# Fitting a helical minibinder to a ribonucleotide reductase

A protein surface that mixes oily side chains with charged and polar groups sets a binder two jobs. It has to cover the hydrophobic parts with side chains of matching shape, and it has to offer partners to any polar groups it cuts off from water.

Our example of such a surface comes from the alpha subunit of a class Ib (aerobic) ribonucleotide reductase from Lactobacillales. The binder has 63 residues and meets the target with two helices. Every structure and binding outcome described here is computed, not measured.

Target segment: MSATKDYFVLNNMVNIPIDGEIPLYYDREALTDYLKNEIEPHTMHFSSLKERLQYLIREDYVDEEVVGLYHGESGEIDSNFLEDLYQKIKEHDFAFKSFMGAYKFYNQYALKTDDSKTYLESFEDRVFLNALYLGNGDQNLATKIAEEMITQRYQPATPHS

Starting binder: SQEEIEAEIRYFRENIAFNEAALRLADKPAPFFGRRDFRELRAFIEFLKSQGEIALRAAEALR

Structure prediction before any mutation:
């Protein structure tokens, strides 16, 4: 019986809202189990940002125009900016703090293949694309947006000591 | 410490305000409106804002 299933059973038995009222111990176990057993085995991996973007654009998951807004003087895509931003996002070492946060992201917001069986992005990847979209070609704005979205590392579970 | 709690409250208020501003940016017309990679952009930002609101209430309860 997976920790994810135990989490839902426990929550129903005590009628606690799933949004964080369950003790941190059970939530952490459910989160770990979910990511390891339900997400990771069904996630597509890419060896580089370039390969990821080429695949997503080729398969029509991502509009090339969003990336094309970030160009140099000759109109070529500014790949150095894109790589730099992606690396900055990854350097924050994002981790979900709750099962329900991860569950909602992967079920409602993460890009998936058409049959919904394979996840095409992590939270960091979603932040990257959203930052590019909202930045609308402004490198500094996109960077600021990405930093704000990814720094949700402050979690509400830090009690007064 | 109380100082740490107040810093968290200040942080989450700023985070909520940021996501409110991001919602206004997401409401601007975009040429890729309706595409699956951006279909849920507004809802995703609302999700991030709601996480900040939960965090703010938890921090305020510790004050």
């Amino acid at each position: 019986m997976s920790a994810t299933k135990d989490y839902f059973v426990l929550n129903n038995m005590v009628n606690i809202p799933i949004d964080g009222e369950i003790p941190l111990y059970y939530d952490r176990e459910a989160l770990t189990d979910y990511l390891k057993n339900e997400i990771e085995p069904h996630t597509m991996h890419f060896s580089s940002l370039k390969e990821r973007l080429q695949y997503l654009i080729r398969e029509d998951y991502v509009d090339e125009e969003v990336v094309g807004l970030y160009h140099g003087e000759s109109g070529e895509i500014d790949s150095n900016f894109l790589e730099d931003l992606y690396q900055k996002i990854k350097e924050h070492d994002f981790a979900f703090k709750s099962f329900m946060g991860a569950y909602k992201f992967y079920n409602q917001y993460a890009l998936k293949t058409d049959d919904s069986k394979t996840y095409l992005e992590s939270f960091e990847d979603r932040v990257f694309l959203n930052a590019l979209y909202l930045g609308n070609g402004d490198q500094n704005l996109a960077t600021k947006i990405a930093e704000e979205m990814i720094t949700q590392r402050y979690q509400p579970a830090t009690p007064h000591s | 410490s109380q100082e740490e709690i107040e810093a968290e409250i200040r942080y989450f208020r700023e985070n909520i305000a940021f996501n409110e501003a991001a919602l206004r940016l997401a409401d601007k017309p975009a040429p890729f409106f309706g595409r699956r990679d951006f279909r849920e952009l507004r809802a995703f930002i609302e999700f991030l804002k709601s996480q900040g609101e939960i965090a703010l209430r938890a921090a305020e309860a510790l004050r």

Each design in this ranked series makes an edit to the template, meaning the best binder so far, and is compared with it.

## Design 1: F32N

Binder F32, at the end of the first helix, rests against the target's D63, V66 and Y133. From what the model says, F32N likely has no effect on binding.

The asparagine gives up V66 and Y133 but hydrogen bonds to D63, while binder F38 picks up target L129. These gains may offset the lost packing. The starting binder remains the template.

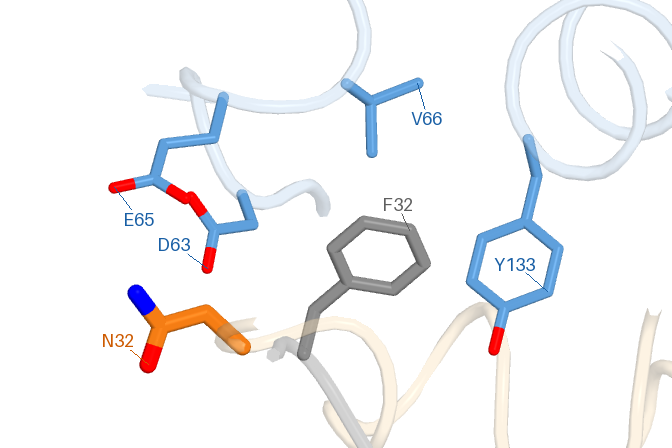
F32N beside target D63, E65, V66 and Y133, with the old side chain in gray, the new one in orange and target residues in blue. Only one of the repeated predictions is pictured each time, with dashes for its possible hydrogen bonds; some don't hold up in repeat predictions, and the text doesn't count them.

## Design 2: R36Y

On the second helix, binder R36 lies against target Y61 and forms a salt bridge with D114. The prediction is that R36Y may leave the binder about as potent as the template.

The tyrosine contacts target V62, L111, R126 and L129, hydrogen bonds to R126 and N130, and makes a backbone hydrogen bond with Y61. However, the D114 salt bridge goes, as does one between binder R35 and target D60. The trade appears even, and R36 stays.

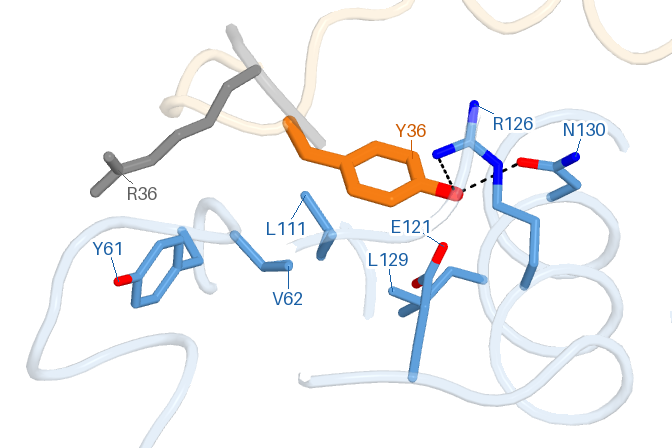
R36Y among target Y61, V62, L111, R126, L129 and N130.

## Design 3: L41V

Binder L41, on the second helix, sits against target N130, Y133 and L134. With L41V included, the binder is predicted to outbind the template by a wide margin.

Valine keeps those neighbors and adds a hydrogen bond from its backbone to N130. Binder N15 and N19 now hydrogen bond to target Q152, and binder F44 exchanges target Y109 for V127. The shorter side chain may let the helix settle more snugly. L41V joins the template.

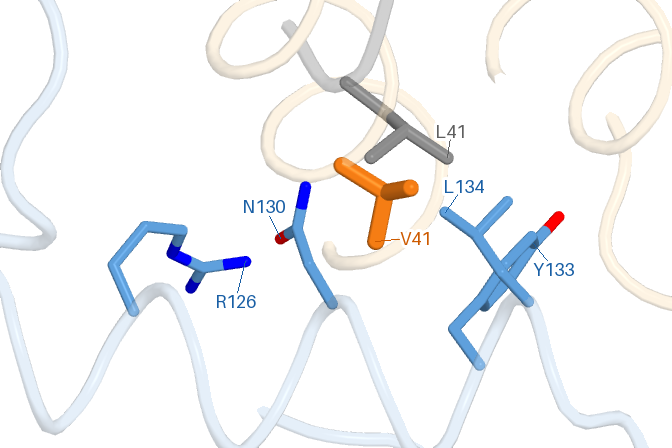
L41V with target R126, N130, Y133 and L134.

## Design 4: L48I

Consider L48I, at a second-helix leucine nestled among target F123, M149 and Y154. Relative to the template, predicted affinity is sharply lowered.

The model cannot place this variant reliably, so there are no new contacts to interpret. Isoleucine matches leucine in size but branches closer to the backbone, and that shape may fit this hydrophobic patch poorly. L48 stays.

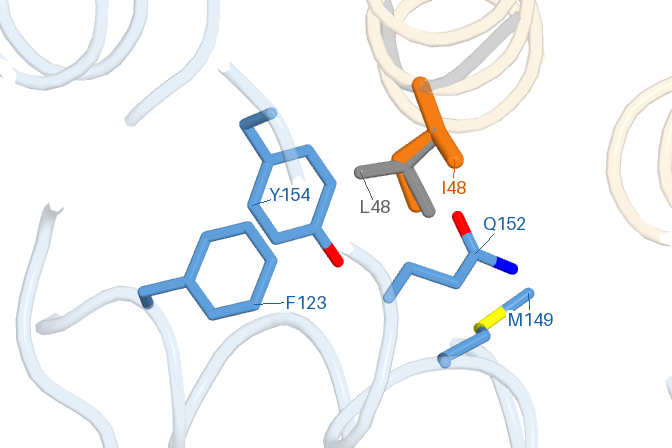
L48I with target F123, M149, Q152 and Y154.

## Design 5: G52N

Binder G52, a turn farther along the second helix, has no consistent contact with the target. In G52N versus the template, a large predicted advantage goes to the variant.

Asparagine hydrogen bonds to target Q152 and leans on Y154. Binder F12 also reaches Y154, while binder N15 and N19 lose their bonds to Q152. The amide probably helps by supplying both packing and a polar partner where glycine has no side chain. The template now carries L41V/G52N.

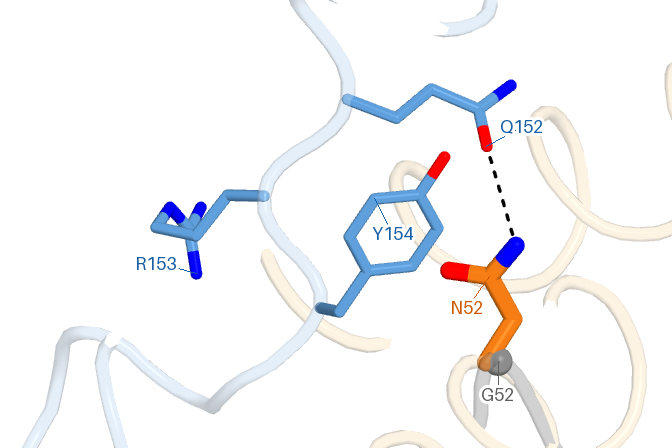
G52N beside target Q152, R153 and Y154.

## Design 6: L62S

Near the binder's C-terminus, L62 only grazes target T158. As for L62S, the model has it binding far more loosely than the template.

Serine finds no lasting partner. Elsewhere, binder E8 loses its hydrogen bond to the backbone of target A157, and binder F12 leaves target Y154 and P156, although binder Y11 and F47 gain contacts. The leucine's own faint contact does not explain so large a drop. The edit is set aside.

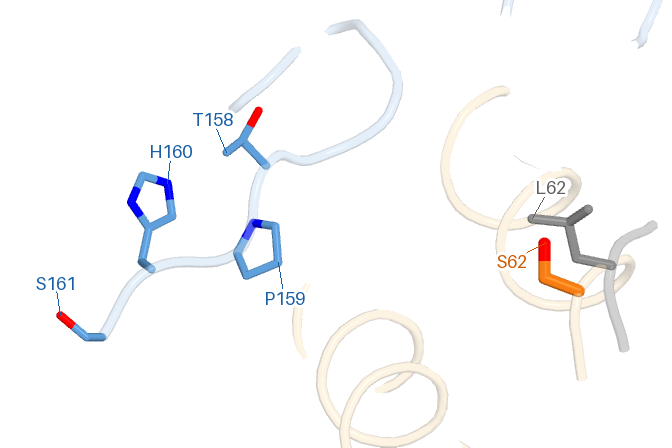
L62S near target T158, P159, H160 and S161.

## Design 7: E40I

Binder E40, on the second helix, forms a salt bridge with target R126. Going by the model, E40I likely leaves binding unchanged.

Isoleucine rests against the same arginine. An arginine offers a hydrocarbon stem as well as a charge, so packing may substitute for the ion pair. The template keeps E40.

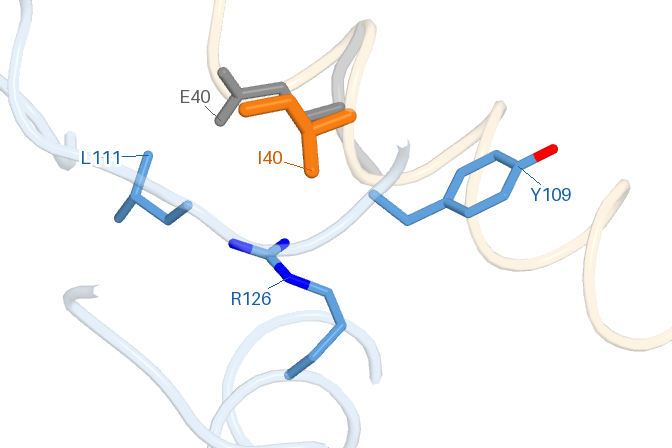
E40I with target Y109, L111 and R126.

## Design 8: F32L

In the current template, binder F32 touches target V66, L69 and Y133. F32L is expected to yield a binder of much the same potency.

Leucine contacts target E65 and L69, and binder A55 gains target Q155. An aromatic ring seems unnecessary at position 32, in agreement with F32N. The template is unchanged.

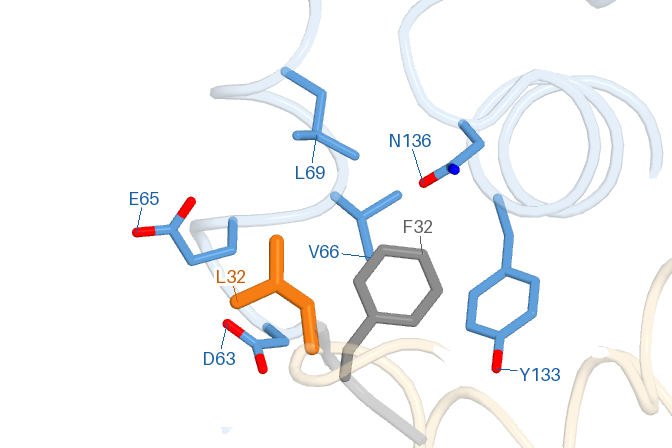
F32L among target E65, V66, L69 and Y133.

## Design 9: F32Y

F32Y adds a hydroxyl to the binder ring that meets target V66, L69 and Y133. With this edit in place, the binder is predicted to track the template closely.

Tyrosine lies against target D63, V66 and Y133 and hydrogen bonds to the backbone of Y133. That bond may only repay the cost of taking the hydroxyl out of water. With such different side chains ranking alike, the position looks permissive, and F32 stays.

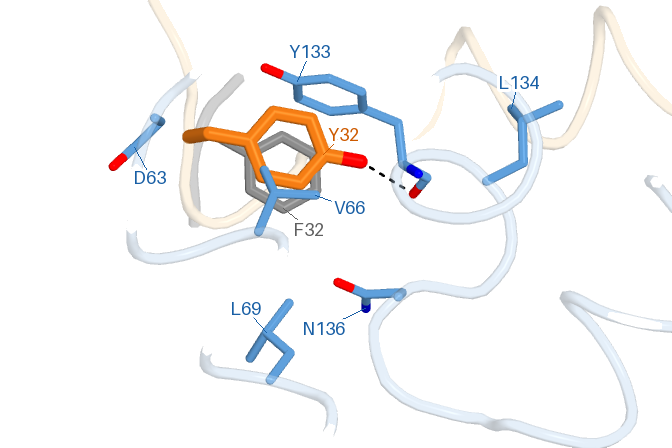
F32Y among target D63, V66, L69 and Y133.

## Design 10: P29R

Take P29R, which replaces a proline late in the first helix that has no regular contact with the target. Computed affinity rises far above the template's.

Arginine stretches along target Y133, L134 and N136 and hydrogen bonds to the backbone of L134. Nearby, binder F33 gains target E65 and V66 as binder F32 releases V66 and Y133. Arginine's reach probably lets it grip the end of this target helix, though removing proline could also help the binder's backbone. P29R is carried forward.

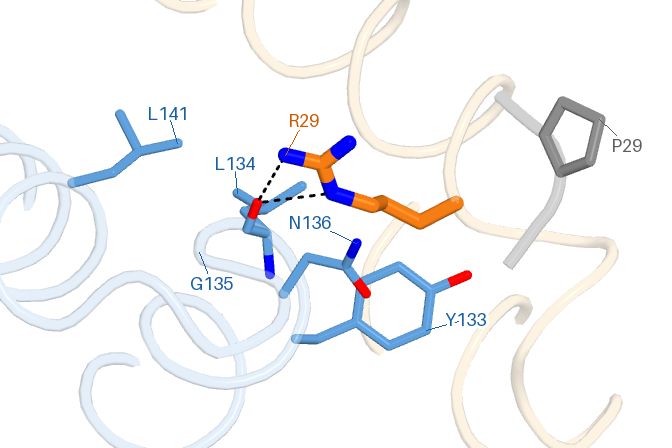
P29R, with the old binder overlaid on the new pose, beside target Y133, L134, G135 and N136.

## Design 11: R36N

Binder R36 still contacts target Y61 and pairs with D114. Between R36N and the template, the predicted advantage lies with the template.

Asparagine merely brushes target D60. It is probably too short to replace what arginine provides, whereas the larger tyrosine in design 2 finds alternative contacts. R36 stays.

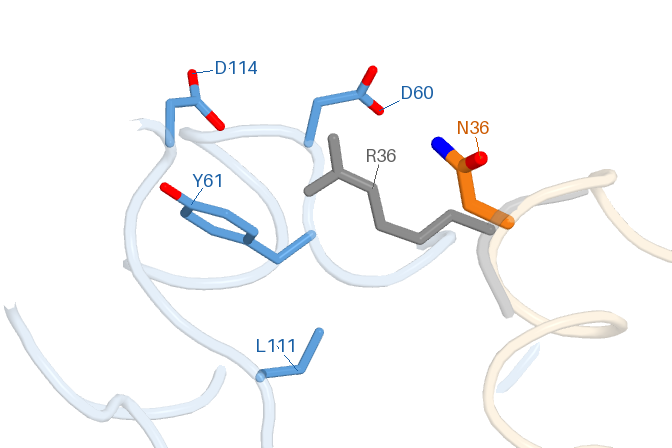
R36N with target D60, Y61, L111 and D114.

## Design 12: V41F

Binder V41 fits against target N130, Y133 and L134, with a hydrogen bond from its backbone to N130. With V41F, the modelled binder holds the target more loosely than the template does.

The ring keeps N130 and Y133 and reaches target V66 and L129, but loses L134 and the hydrogen bond. Binder D37 also loses target V66 and Y133. Like leucine, phenylalanine may be too large for the helix to seat closely. V41 stays.

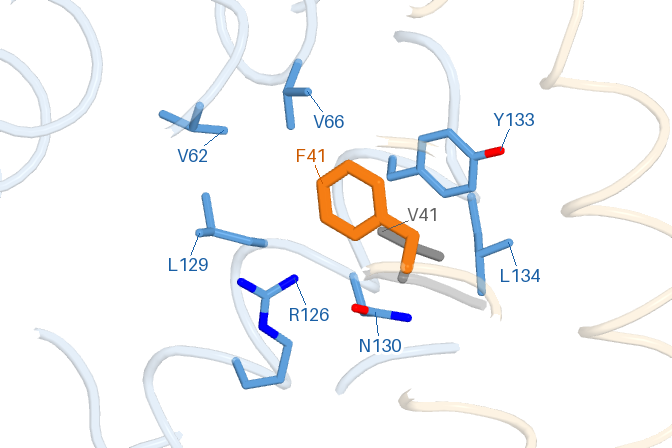
V41F among target V66, L129, N130, Y133 and L134.

## Design 13: R29A

Binder R29 runs along target Y133, L134 and N136 and bonds to the L134 backbone. According to the model, R29A likely weakens binding a great deal.

Alanine, like proline, makes no sustained contact here. Since alanine suits a helix well, the benefit of P29R seems to come from the arginine itself more than from removing proline. R29 stays.

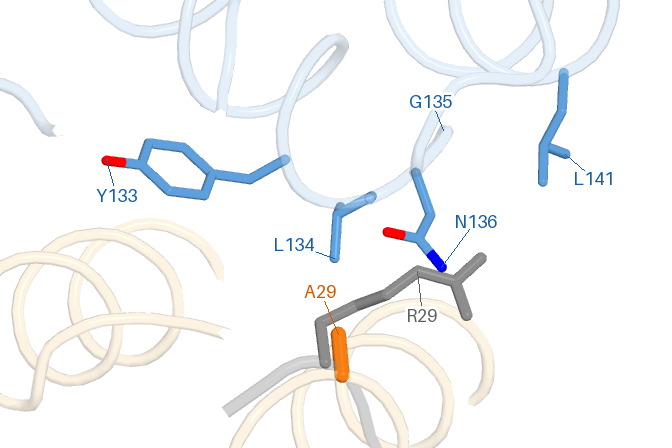
R29A beside target Y133, L134, G135 and N136.

## Design 14: L62S

In the template that now includes R29, binder L62 rests on target H160. Here the prediction suggests that L62S may leave potency as it is.

Serine makes only a glancing contact with target E21. The same edit is very costly in design 6, and the local contacts do not explain the difference, so an outcome on one template need not transfer to another. L62 is retained.

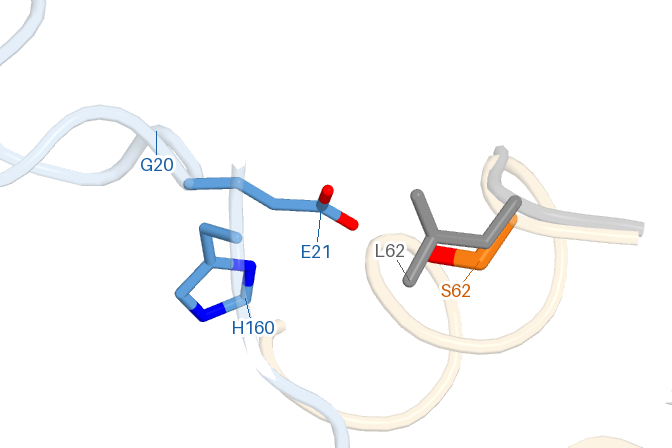
L62S near target G20, E21 and H160.

## Design 15: I45L

Binder I45, on the second helix, touches target L134. Carrying I45L, the binder is expected to keep pace with the template.

Leucine preserves that contact, while binder A26 gains a backbone hydrogen bond to target Y133 and binder F44 reaches target M149. Unlike position 48, this site appears to accept either branching pattern. The template keeps I45.

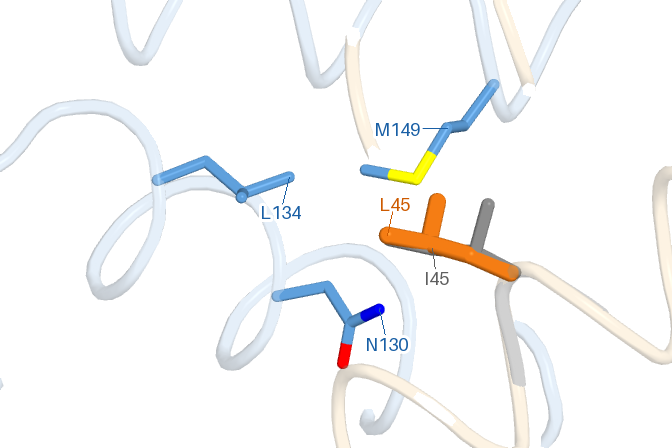
I45L with target N130, L134 and M149.

## Design 16: Y11R

Consider Y11R, at a first-helix tyrosine that lies against target R153 and hydrogen bonds to its backbone. Predicted affinity is neither raised nor lowered relative to the template.

Arginine keeps both interactions but puts a positive charge beside R153, and binder E8 loses its links to target R153 and A157. New hydrogen bonds from binder N15 and N19 to target Q152 may compensate. Y11 stays.

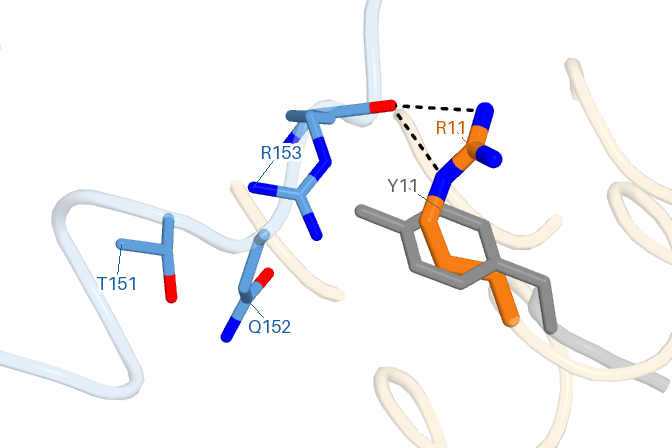
Y11R beside target T151, Q152 and R153.

## Design 17: E40I

Binder E40 now touches target L111 and sits near E121, another negative charge. E40I versus the template comes out as a predicted tie.

Isoleucine removes the like-charge pairing and rests on target R126. As in design 7, the charge at this position seems to matter little, and the edit is not carried forward.

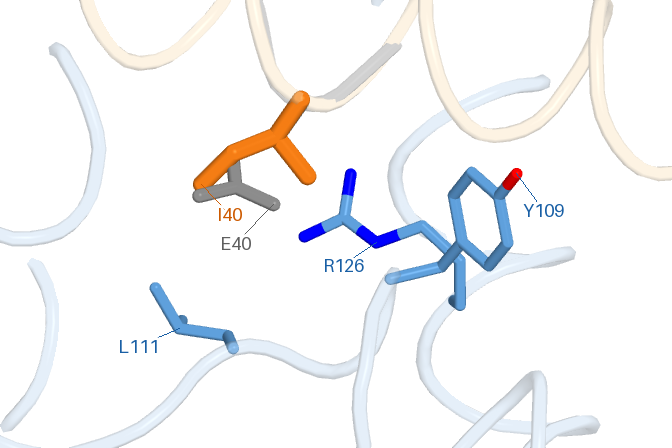
E40I with target Y109, L111 and R126.

## What this target wants from a binder

The best of the series is design 10, which carries P29R/L41V/G52N and is predicted to bind far better than the starting binder.

Its sequence: SQEEIEAEIRYFRENIAFNEAALRLADKRAPFFGRRDFREVRAFIEFLKSQNEIALRAAEALR

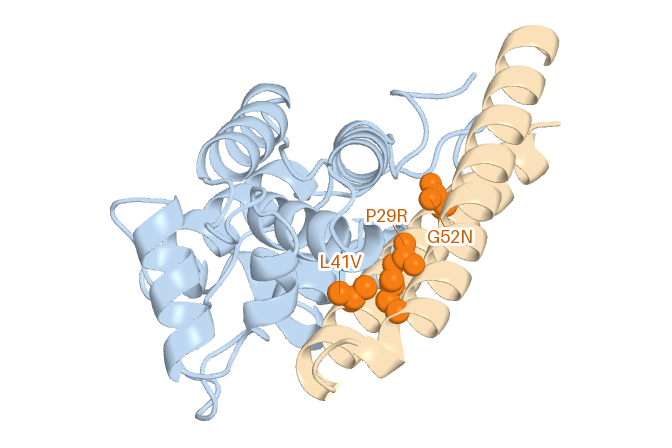
The whole final complex, with the target in pale blue, the binder in pale orange and the P29R/L41V/G52N side chains as orange spheres.

The predictions favor a closely fitted hydrophobic face on the binder's second helix. That means a compact valine at 41 against target N130, Y133 and L134, and leucine at 48 against target F123, M149 and Y154. Either isoleucine or leucine serves at 45. Binder F44 and F47 add packing around target F105, and first-helix F12 and F18 meet target P156 and I145 respectively, though no edit tests these rings.

Around that face, the predictions favor polar side chains that also pack: arginine at 29, reaching the backbone of target L134, and asparagine at 52, meeting target Q152 and Y154. Position 36 appears to need length, with arginine and tyrosine performing alike. Binder positions 11, 32 and 40 tolerate the alternatives tried.

The predictions argue against leucine or phenylalanine at 41, isoleucine at 48, glycine at 52, asparagine at 36, and proline or alanine at 29. Leucine is the safer choice at 62, where the computed cost of serine depends on the template.